Engineer: The target is a YokE-like PH domain-containing protein from Haloferax sulfurifontis, and the binder is a nanobody.

Target sequence: MPSEEVQFSTDETFKYGGDEYHVYVTNDRFILYMERGLVRSKDDVQSWNLENIEKTDFEERGTVRKKGVLRLEMSNNRAIDLKGGAEDTKTVYQNMMQFIQ

Starting nanobody: QVQLVESGGGSVQAGGSLRLSCAASGYTSGILSIAWFRQAPGKGDERVAVIIPVIGKTNYADSVKGRFTISQDNAKNTVYLQMNSLKPEDTALYYCASAESDDDVGEYENWGQGTQVTVSS

Modelled complex:
């Protein structure tokens, strides 16, 4: 039967490409999901196979209202940047480290 | 490769209900999303509902919200579209499509042949 299961997900959202997404990480994929009407949007759900993520970086910015940037570097030289609150973004980063070996 | 086969279409009077099925076979573990589309005579395609099976999330076009429900049966690799309170405007060829991971910018890779739904006054 299907072996893909959600291992980690977020209640908070993160900015990707100007829009807000929830993060879901499964044993196979990293998924961004946006809750809205979908008649014409192909961007409401996007995913990347974990095996194609070569490097994960986290950067904290600011001094008072700290923000976090999580960067996922793909095997095809593309990069995915997620932006959110520093602690929320760091939590995603830390959970990603369990799957990227 | 994934194969999709629709069933459950037919003729019904306005206000009636139908349930469509989209059975998936082949390499189904790679599916990210399954969507129902419809094409009415003389009109372009409209995506009416989508489900993301692994996370269980769904969404709907405004034209069918509250009347149509998409659902899944993981044991049967089948997605359903329950259509209630049908209107003559819902008359169309209904077909399902599936998409995999976004290496190719969210394009639907697999398409079914479709099942006709006709709603008479």
């Amino acid at each position: 039967m299907p072996s893909e299961e959600v291992q980690f997900s977020t209640d908070e959202t993160f900015k990707y490409g100007g829009d807000e997404y929830h993060v879901y990480v499964t044993n196979d994929r990293f998924i961004l999901y946006m809750e809205r009407g979908l008649v014409r949007s192909k961007d409401d759900v996007q995913s990347w196979n974990l095996e194609n993520i070569e490097k994960t970086d986290f950067e904290e910015r600011g001094t008072v209202r700290k923000k976090g940037v999580l960067r996922l570097e793909m095997s095809n030289n593309r990069a995915i940047d997620l932006k959110g609150g520093a602690e929320d973004t760091k939590t995603v980063y830390q959970n990603m480290m369990q799957f990227i070996q | 490769q994934v194969q999709l086969v629709e069933s459950g279409g037919g003729s019904v009077q306005a206000g009636g209900s139908l349930r469509l099925s989209c059975a998936a076979s082949g390499y189904t573990s790679g599916i990210l999303s399954i969507a129902w589309f419809r094409q009415a005579p003389g009109k372009g395609d409209e995506r009416v509902a989508v489900i993301i099976p692994v996370i269980g999330k769904t969404n709907y076009a405004d034209s069918v919200k509250g009347r149509f429900t998409i659902s899944q049966d993981n044991a049967k690799n089948t997605v359903y579209l329950q259509m209630n309170s049908l209107k003559p405007e819902d008359t169309a060829l209904y077909y399902c499509a599936s998409a995999e991971s976004d290496d190719d910018v969210g394009e639907y890779e697999n398409w079914g042949q479709g099942t006709q739904v006709t709603v008479s006054s």

Where does it sit?

Analyst: Mostly against the target's strands, where Y24, I31, Y33 and V45 form a hydrophobic patch flanked by polar R29, S47 and N49. The nanobody's CDR1 and CDR2 loops cover the patch, and CDR3 reaches target S47. Numbering is sequential along each chain, not by an antibody scheme. All structures and binding outcomes here are computed predictions, not laboratory measurements.

Engineer: The starting design is our template, the best so far. In the first trial, I52F+S101E, the old I52 in CDR2 rests on target Y33 and V45, and S101 in CDR3 hydrogen-bonds to target S47. Is the change neutral for binding?

Analyst: No, it is predicted to be detrimental, so the template stays. F52 keeps both partners and adds target D44, but E101 only grazes target R29, S47 and N49. Binder N59 also loses its bond to the target R36 backbone. Either the ring's bulk or the loss of serine's hydrogen bond could be responsible.

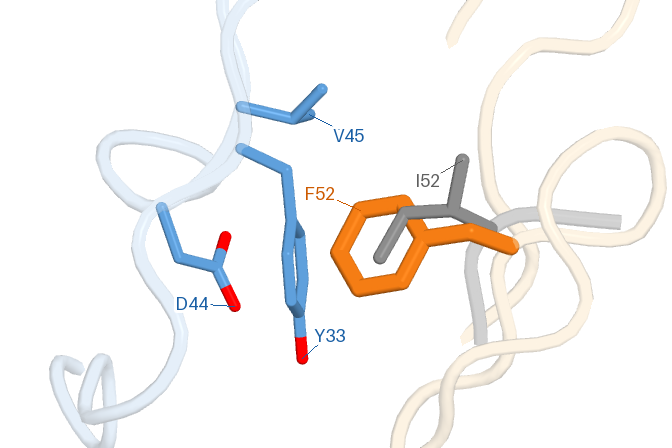
Close-up of I52F, with the old side chain gray, the new one orange, and target Y33, D44 and V45 blue. Only one of the repeated predictions is pictured each time, with dashes for its possible hydrogen bonds; the text goes by what most predictions agree on, which may be fewer bonds.

Engineer: I52S+I55G changes the same I52 along with CDR2's I55, which lies against target V6, Y24 and Y33. Does this variant gain or lose affinity?

Analyst: It is predicted to lose a great deal and is dropped. No reliable pose emerges, so the new contacts are unknown. Removing both hydrophobic side chains probably leaves the patch poorly covered.

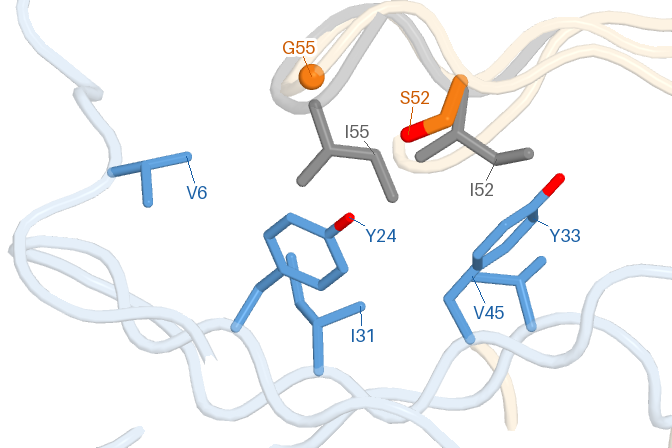
I52S+I55G laid onto the template's pose, with target V6, Y24, I31, Y33 and V45.

Engineer: In CDR2, K57 leans on target Y33, while N59 touches target L38 and hydrogen-bonds to target Y33 and the R36 backbone. After K57W+N59D, how well does the nanobody bind?

Analyst: Much less well, by prediction, and the template stands. The variant cannot be placed with confidence. Aspartate lacks asparagine's side-chain hydrogen-bond donor and tryptophan may crowd the site, but their effects cannot be separated.

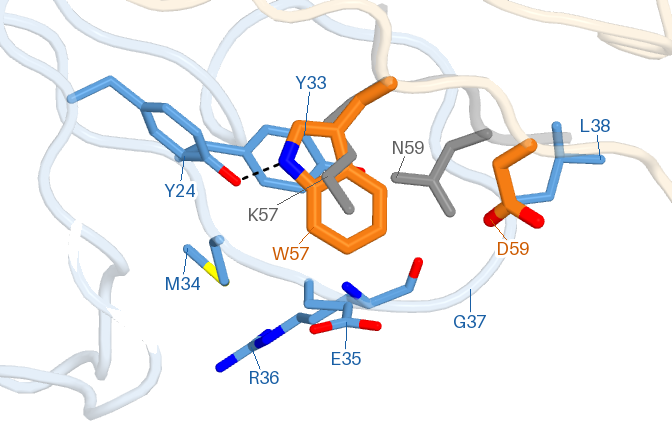
K57W+N59D near target Y24, Y33, E35, R36 and L38.

Engineer: I55L alone reshapes the side chain touching target V6, Y24 and Y33. Is this a worse or a better binder than the template?

Analyst: It is predicted to bind better and becomes the template. L55 keeps both tyrosines and trades target V6 for target I31. Leucine is the same size as isoleucine but branches farther from the backbone, which seems to suit this patch.

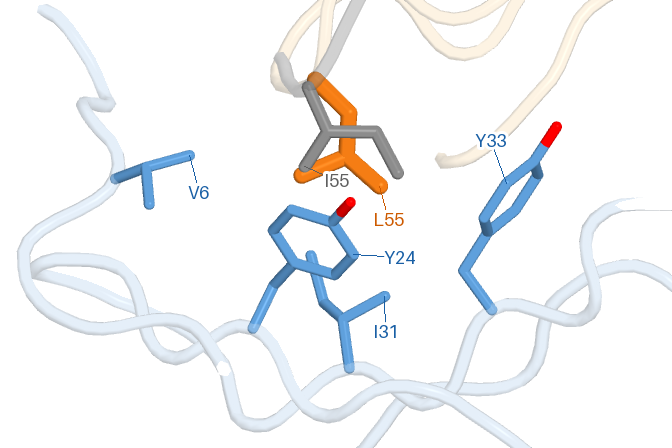
I55L among target V6, Y24, I31 and Y33.

Engineer: L55R replaces that leucine on target Y24, I31 and Y33 with arginine. Does it improve recognition?

Analyst: No, predicted recognition worsens sharply, with no dependable pose, so L55 stays. Burying a charge on this hydrophobic surface is probably costly.

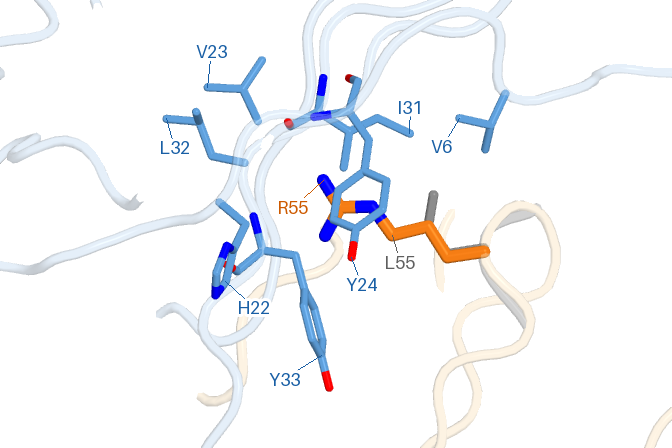
L55R laid onto the template's pose, with target V6, Y24, I31 and Y33.

Engineer: V54 in CDR2 touches target E4. D102 in CDR3 rests on target W48 and bonds backbone to backbone with target S47. Is V54K+D102L a neutral change?

Analyst: No, it is computed to be strongly detrimental and is discarded. Lysine might seem a natural partner for target E4, but the pose is too uncertain to show any pairing or to say which mutation does the harm.

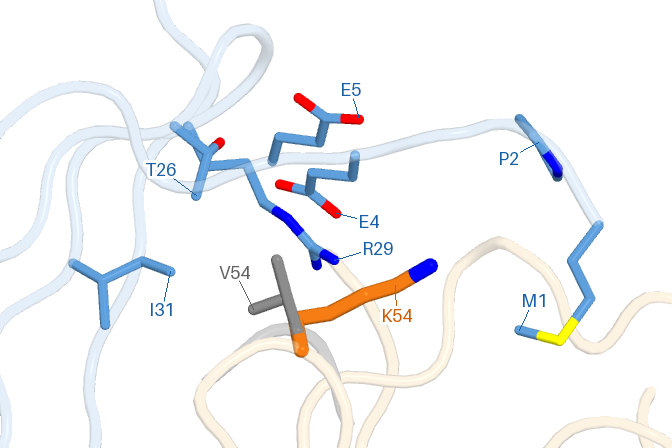
V54K near target M1, E4, E5, T26 and R29.

Engineer: S33 in CDR1 only brushes target V45. Tell me whether S33G gains or loses affinity.

Analyst: It loses predicted affinity, so serine stays. G33 has no lasting target contact, and binder L32 comes away from target Q46. Glycine's flexibility may loosen the loop that positions that leucine.

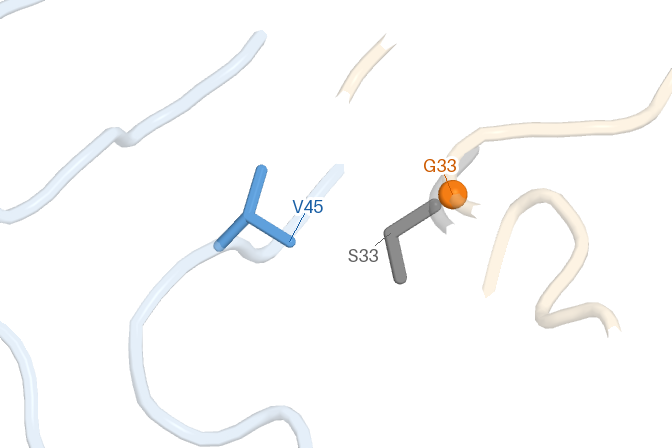
S33G beside target V45.

Engineer: The backbone of binder I31, in CDR1, hydrogen-bonds to target R29, and S101 now bonds to target R29 and S47. How well does the nanobody bind after I31M+S101K?

Analyst: Less well than before, the prediction says, and neither is kept. M31 only skims target R29, K101 lies against target N49, and binder D102 loses its backbone bond to target S47. Weaker hydrogen bonding along this polar edge may contribute, though neither mutation is isolated.

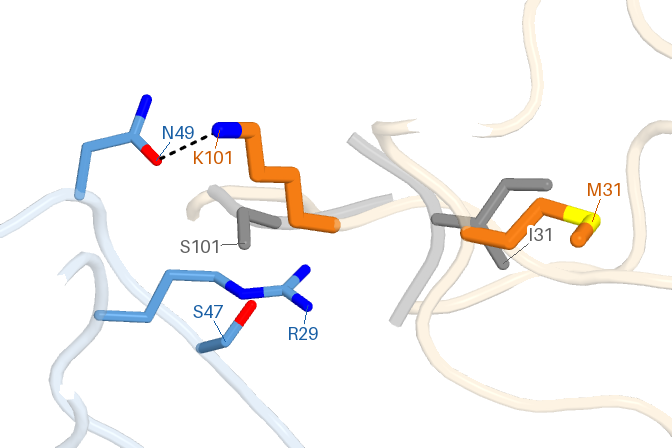
I31M+S101K with target R29, S47 and N49.

Engineer: I52 sits on target Y33 and V45, while A99 in CDR3 makes no consistent contact. After I52V+A99L, how does binding compare with the template's?

Analyst: It is predicted to be better, and both mutations join the template. V52 keeps the same partners, and L99 lightly touches target V45. Salt bridges appear from binder K57 to target E35 and from binder D104 to target R78. The loops may settle differently, but neither mutation can take sole credit.

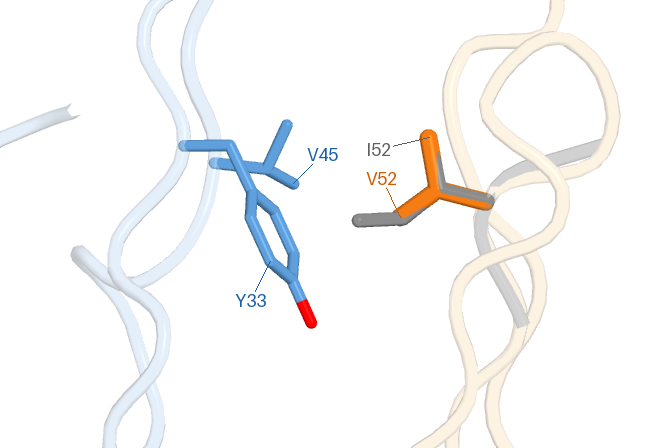
I52V against target Y33 and V45.

Engineer: In this template, S101 touches target R29 and hydrogen-bonds to target S47 and N49. Does S101D confer improved recognition?

Analyst: No, modelled recognition is far worse, and S101 stays. D101 still bonds to target S47, but the pose shifts and its backbone bonds to target K42. Despite some new packing, binder G30 loses target R29, binder L32 loses target I31, and framework R47 loses its salt bridge to target D44. A carboxylate here seems hard to accommodate in the original pose.

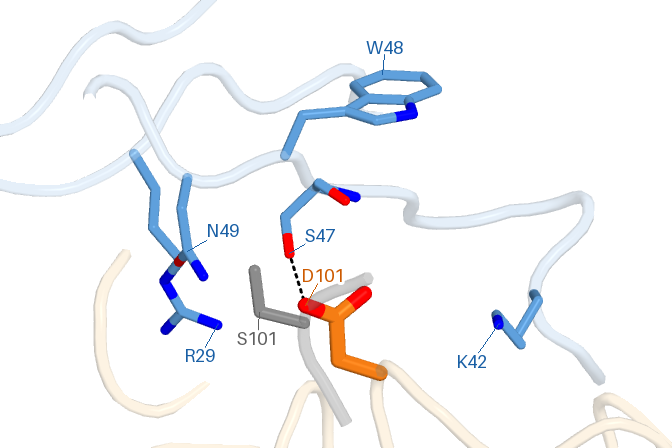
S101D with target R29, K42, S47, W48 and N49.

Engineer: S101R puts arginine in place of the same serine, beside target R29, S47 and N49. Is that neutral for binding?

Analyst: Yes, neutral as predicted, so the template is unchanged. R101 bonds to target S47 through its own backbone. Binder D102 loses its backbone bond to that residue, while binder D104 gains contact with target W48, and these may offset each other. The serine hydroxyl appears dispensable.

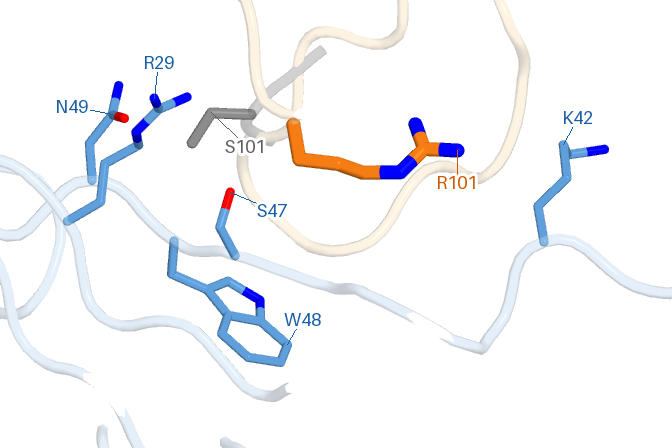
S101R with target R29, K42, S47, W48 and N49.

Engineer: Binder I31 holds target R29 through a backbone bond, and L99 grazes target V45. Does I31S+L99M gain or lose affinity?

Analyst: It is expected to lose affinity and is set aside. S31 scarcely reaches target R29, M99 brushes target K42 and V45, and binder S101 and D102 lose their bonds to target S47. Both replacements of binder I31 lose its backbone bond, so isoleucine may help shape CDR1, though each comes with another mutation.

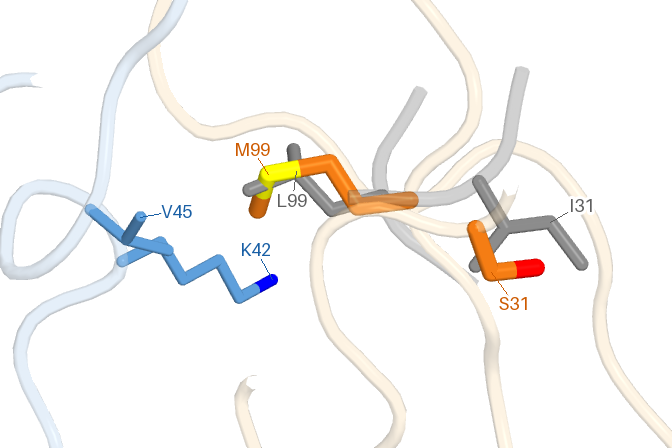
I31S+L99M with target K42 and V45.

Engineer: L55 covers target Y24, I31 and Y33, and S101 meets target R29, S47 and N49. After L55A+S101L, how well does it bind?

Analyst: Predicted binding is far poorer, with no trustworthy pose, so the template holds. Alanine is probably too small to cover the patch, and leucine may be ill suited to the polar edge. Either could dominate.

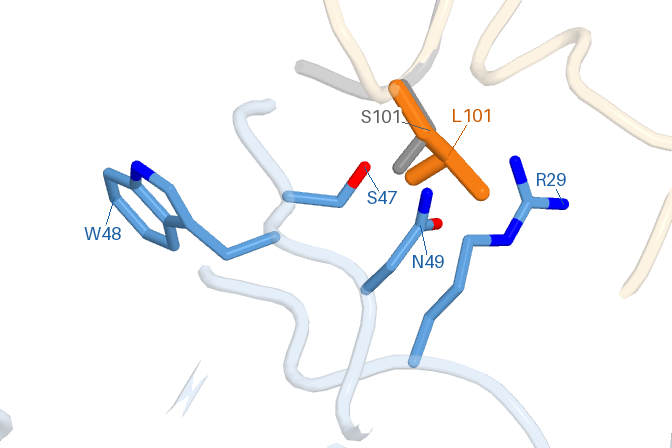
S101L laid onto the template's pose, with target R29, S47, W48 and N49.

Engineer: In CDR3, D104 forms a salt bridge with target R78, and G106 just reaches target K42. Does D104G+G106N bind worse or better than the template?

Analyst: Better, by prediction, and it becomes the template. Binder G104 and D103 now pair backbone to backbone with target S47, in place of binder D102. N106 lies against target K42 and Q46 and hydrogen-bonds to target K42, D43 and the V45 backbone. Glycine may let the loop follow the strand while asparagine anchors it. Together they apparently outweigh losing the salt bridge and binder N59's bond to target R36.

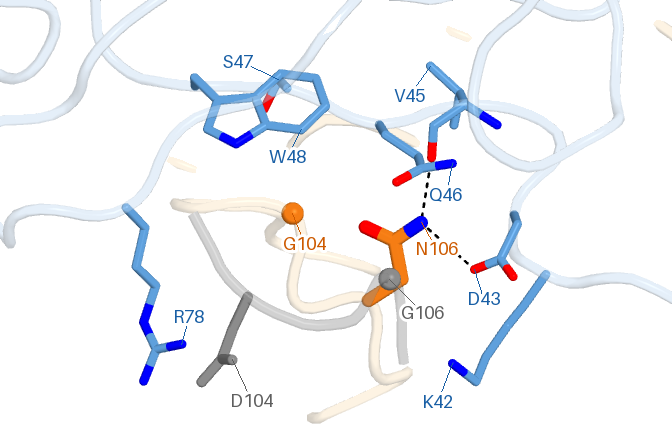
D104G+G106N with target K42, D43, V45, Q46, S47 and R78.

Engineer: L32 in CDR1 nestles among target I31, V45, Q46 and S47, while P53 in CDR2 has no stable contact. Does L32I+P53F improve recognition?

Analyst: No, computed recognition worsens greatly, and neither is kept. I32 retains target I31 and V45 but trades target Q46 and S47 for R29, and F53 reaches target M1. Other contacts form, though binder S101 loses its bond to the target S47 backbone. Altered branching or the loss of proline's rigidity could be the cause.

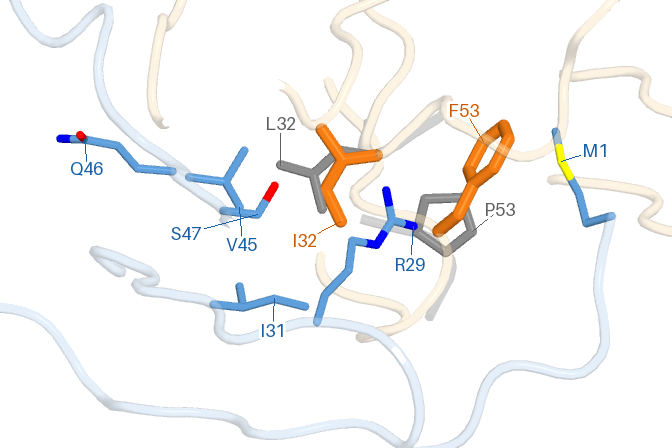
L32I+P53F with target M1, R29, I31, V45, Q46 and S47.

Engineer: In CDR3, V105 makes no sustained contact and E107 only skims target K42. Is V105D+E107R neutral as far as binding goes?

Analyst: Yes, it is predicted to be about neutral, and the template stays. Neither new residue holds on to the target, and nearby CDR3 contacts rearrange. These positions probably tolerate charge changes because they lie at the margin of the interface.

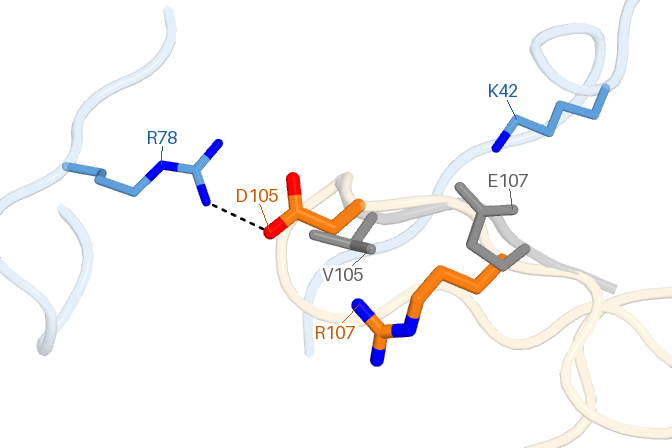
V105D+E107R with target K42 and R78.

Engineer: L32Y changes only the leucine on target I31, V45, Q46 and S47. Does it gain or lose affinity?

Analyst: The predicted loss is large, so L32 stays. Y32 keeps target V45 and S47 but loses I31 and Q46, and binder S101 and D103 lose bonds to the target S47 backbone, despite gains elsewhere. The larger ring probably fits poorly and disturbs CDR3.

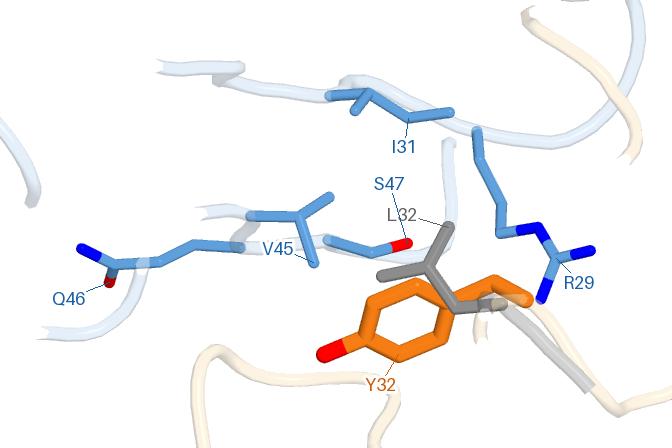
L32Y with target R29, I31, V45, Q46 and S47.

Engineer: Binder S33 still just brushes target V45. After S33A, how well does the nanobody bind?

Analyst: It is expected to bind about as well as before, so the template is retained. A33 makes the same faint contact. Since glycine fares worse in an earlier template, having a small side chain seems to matter more than having a hydroxyl.

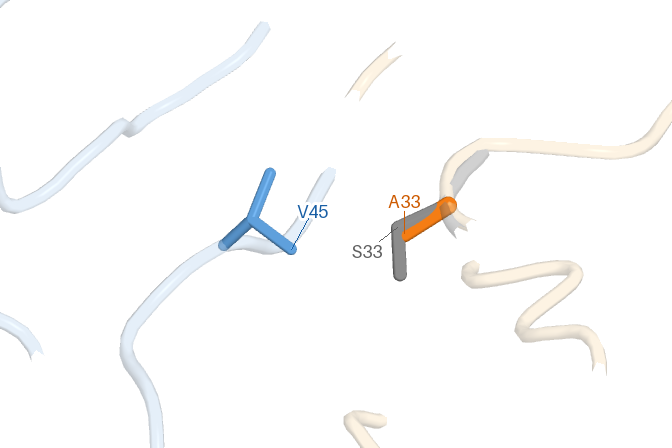
S33A beside target V45.

Engineer: Which design is best overall?

Analyst: The one carrying I52V+I55L+A99L+D104G+G106N. It is predicted to bind far better than the start, and its interface is modelled with confidence.

Final nanobody: QVQLVESGGGSVQAGGSLRLSCAASGYTSGILSIAWFRQAPGKGDERVAVIVPVLGKTNYADSVKGRFTISQDNAKNTVYLQMNSLKPEDTALYYCASLESDDGVNEYENWGQGTQVTVSS

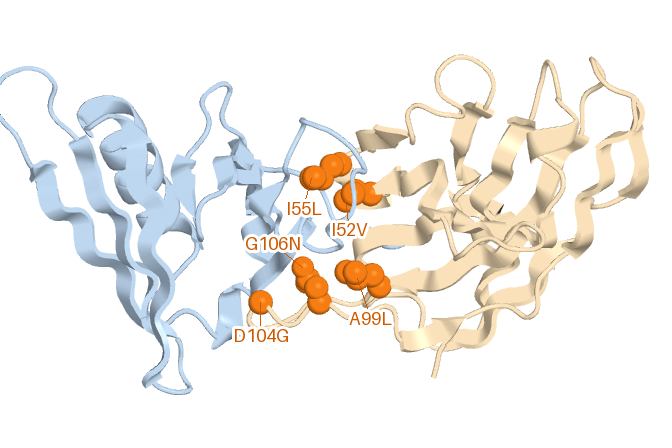
The whole final complex, with the target pale blue, the binder pale orange and side chains that differ from the start as orange spheres.

Engineer: What does this target want from a binder?

Analyst: The predictions favor closely fitting aliphatic side chains on the patch of target Y24, I31, Y33 and V45. That means leucine at binder positions 32 and 55, and valine at 52, whose benefit is seen only together with L99. Around the patch, the binder's G30 and I31 backbones hold target R29, while binder K57 and R47 form salt bridges with target E35 and D44.

They also favor a CDR3 that hydrogen-bonds along the target from K42 to N49, with flexible G104 and polar N106 supported as a pair. Binder position 101 accepts serine or arginine, 33 accepts serine or alanine, and 105 and 107 tolerate the charges tried.

The clearest things to avoid in the binder are arginine at 55, tyrosine at 32, aspartate at 101 and, less severely, glycine at 33. Shrinking 55 or replacing 31 also looks unfavorable, as do P53F+L32I, V54K+D102L and K57W+N59D, though all those predictions come from paired mutations.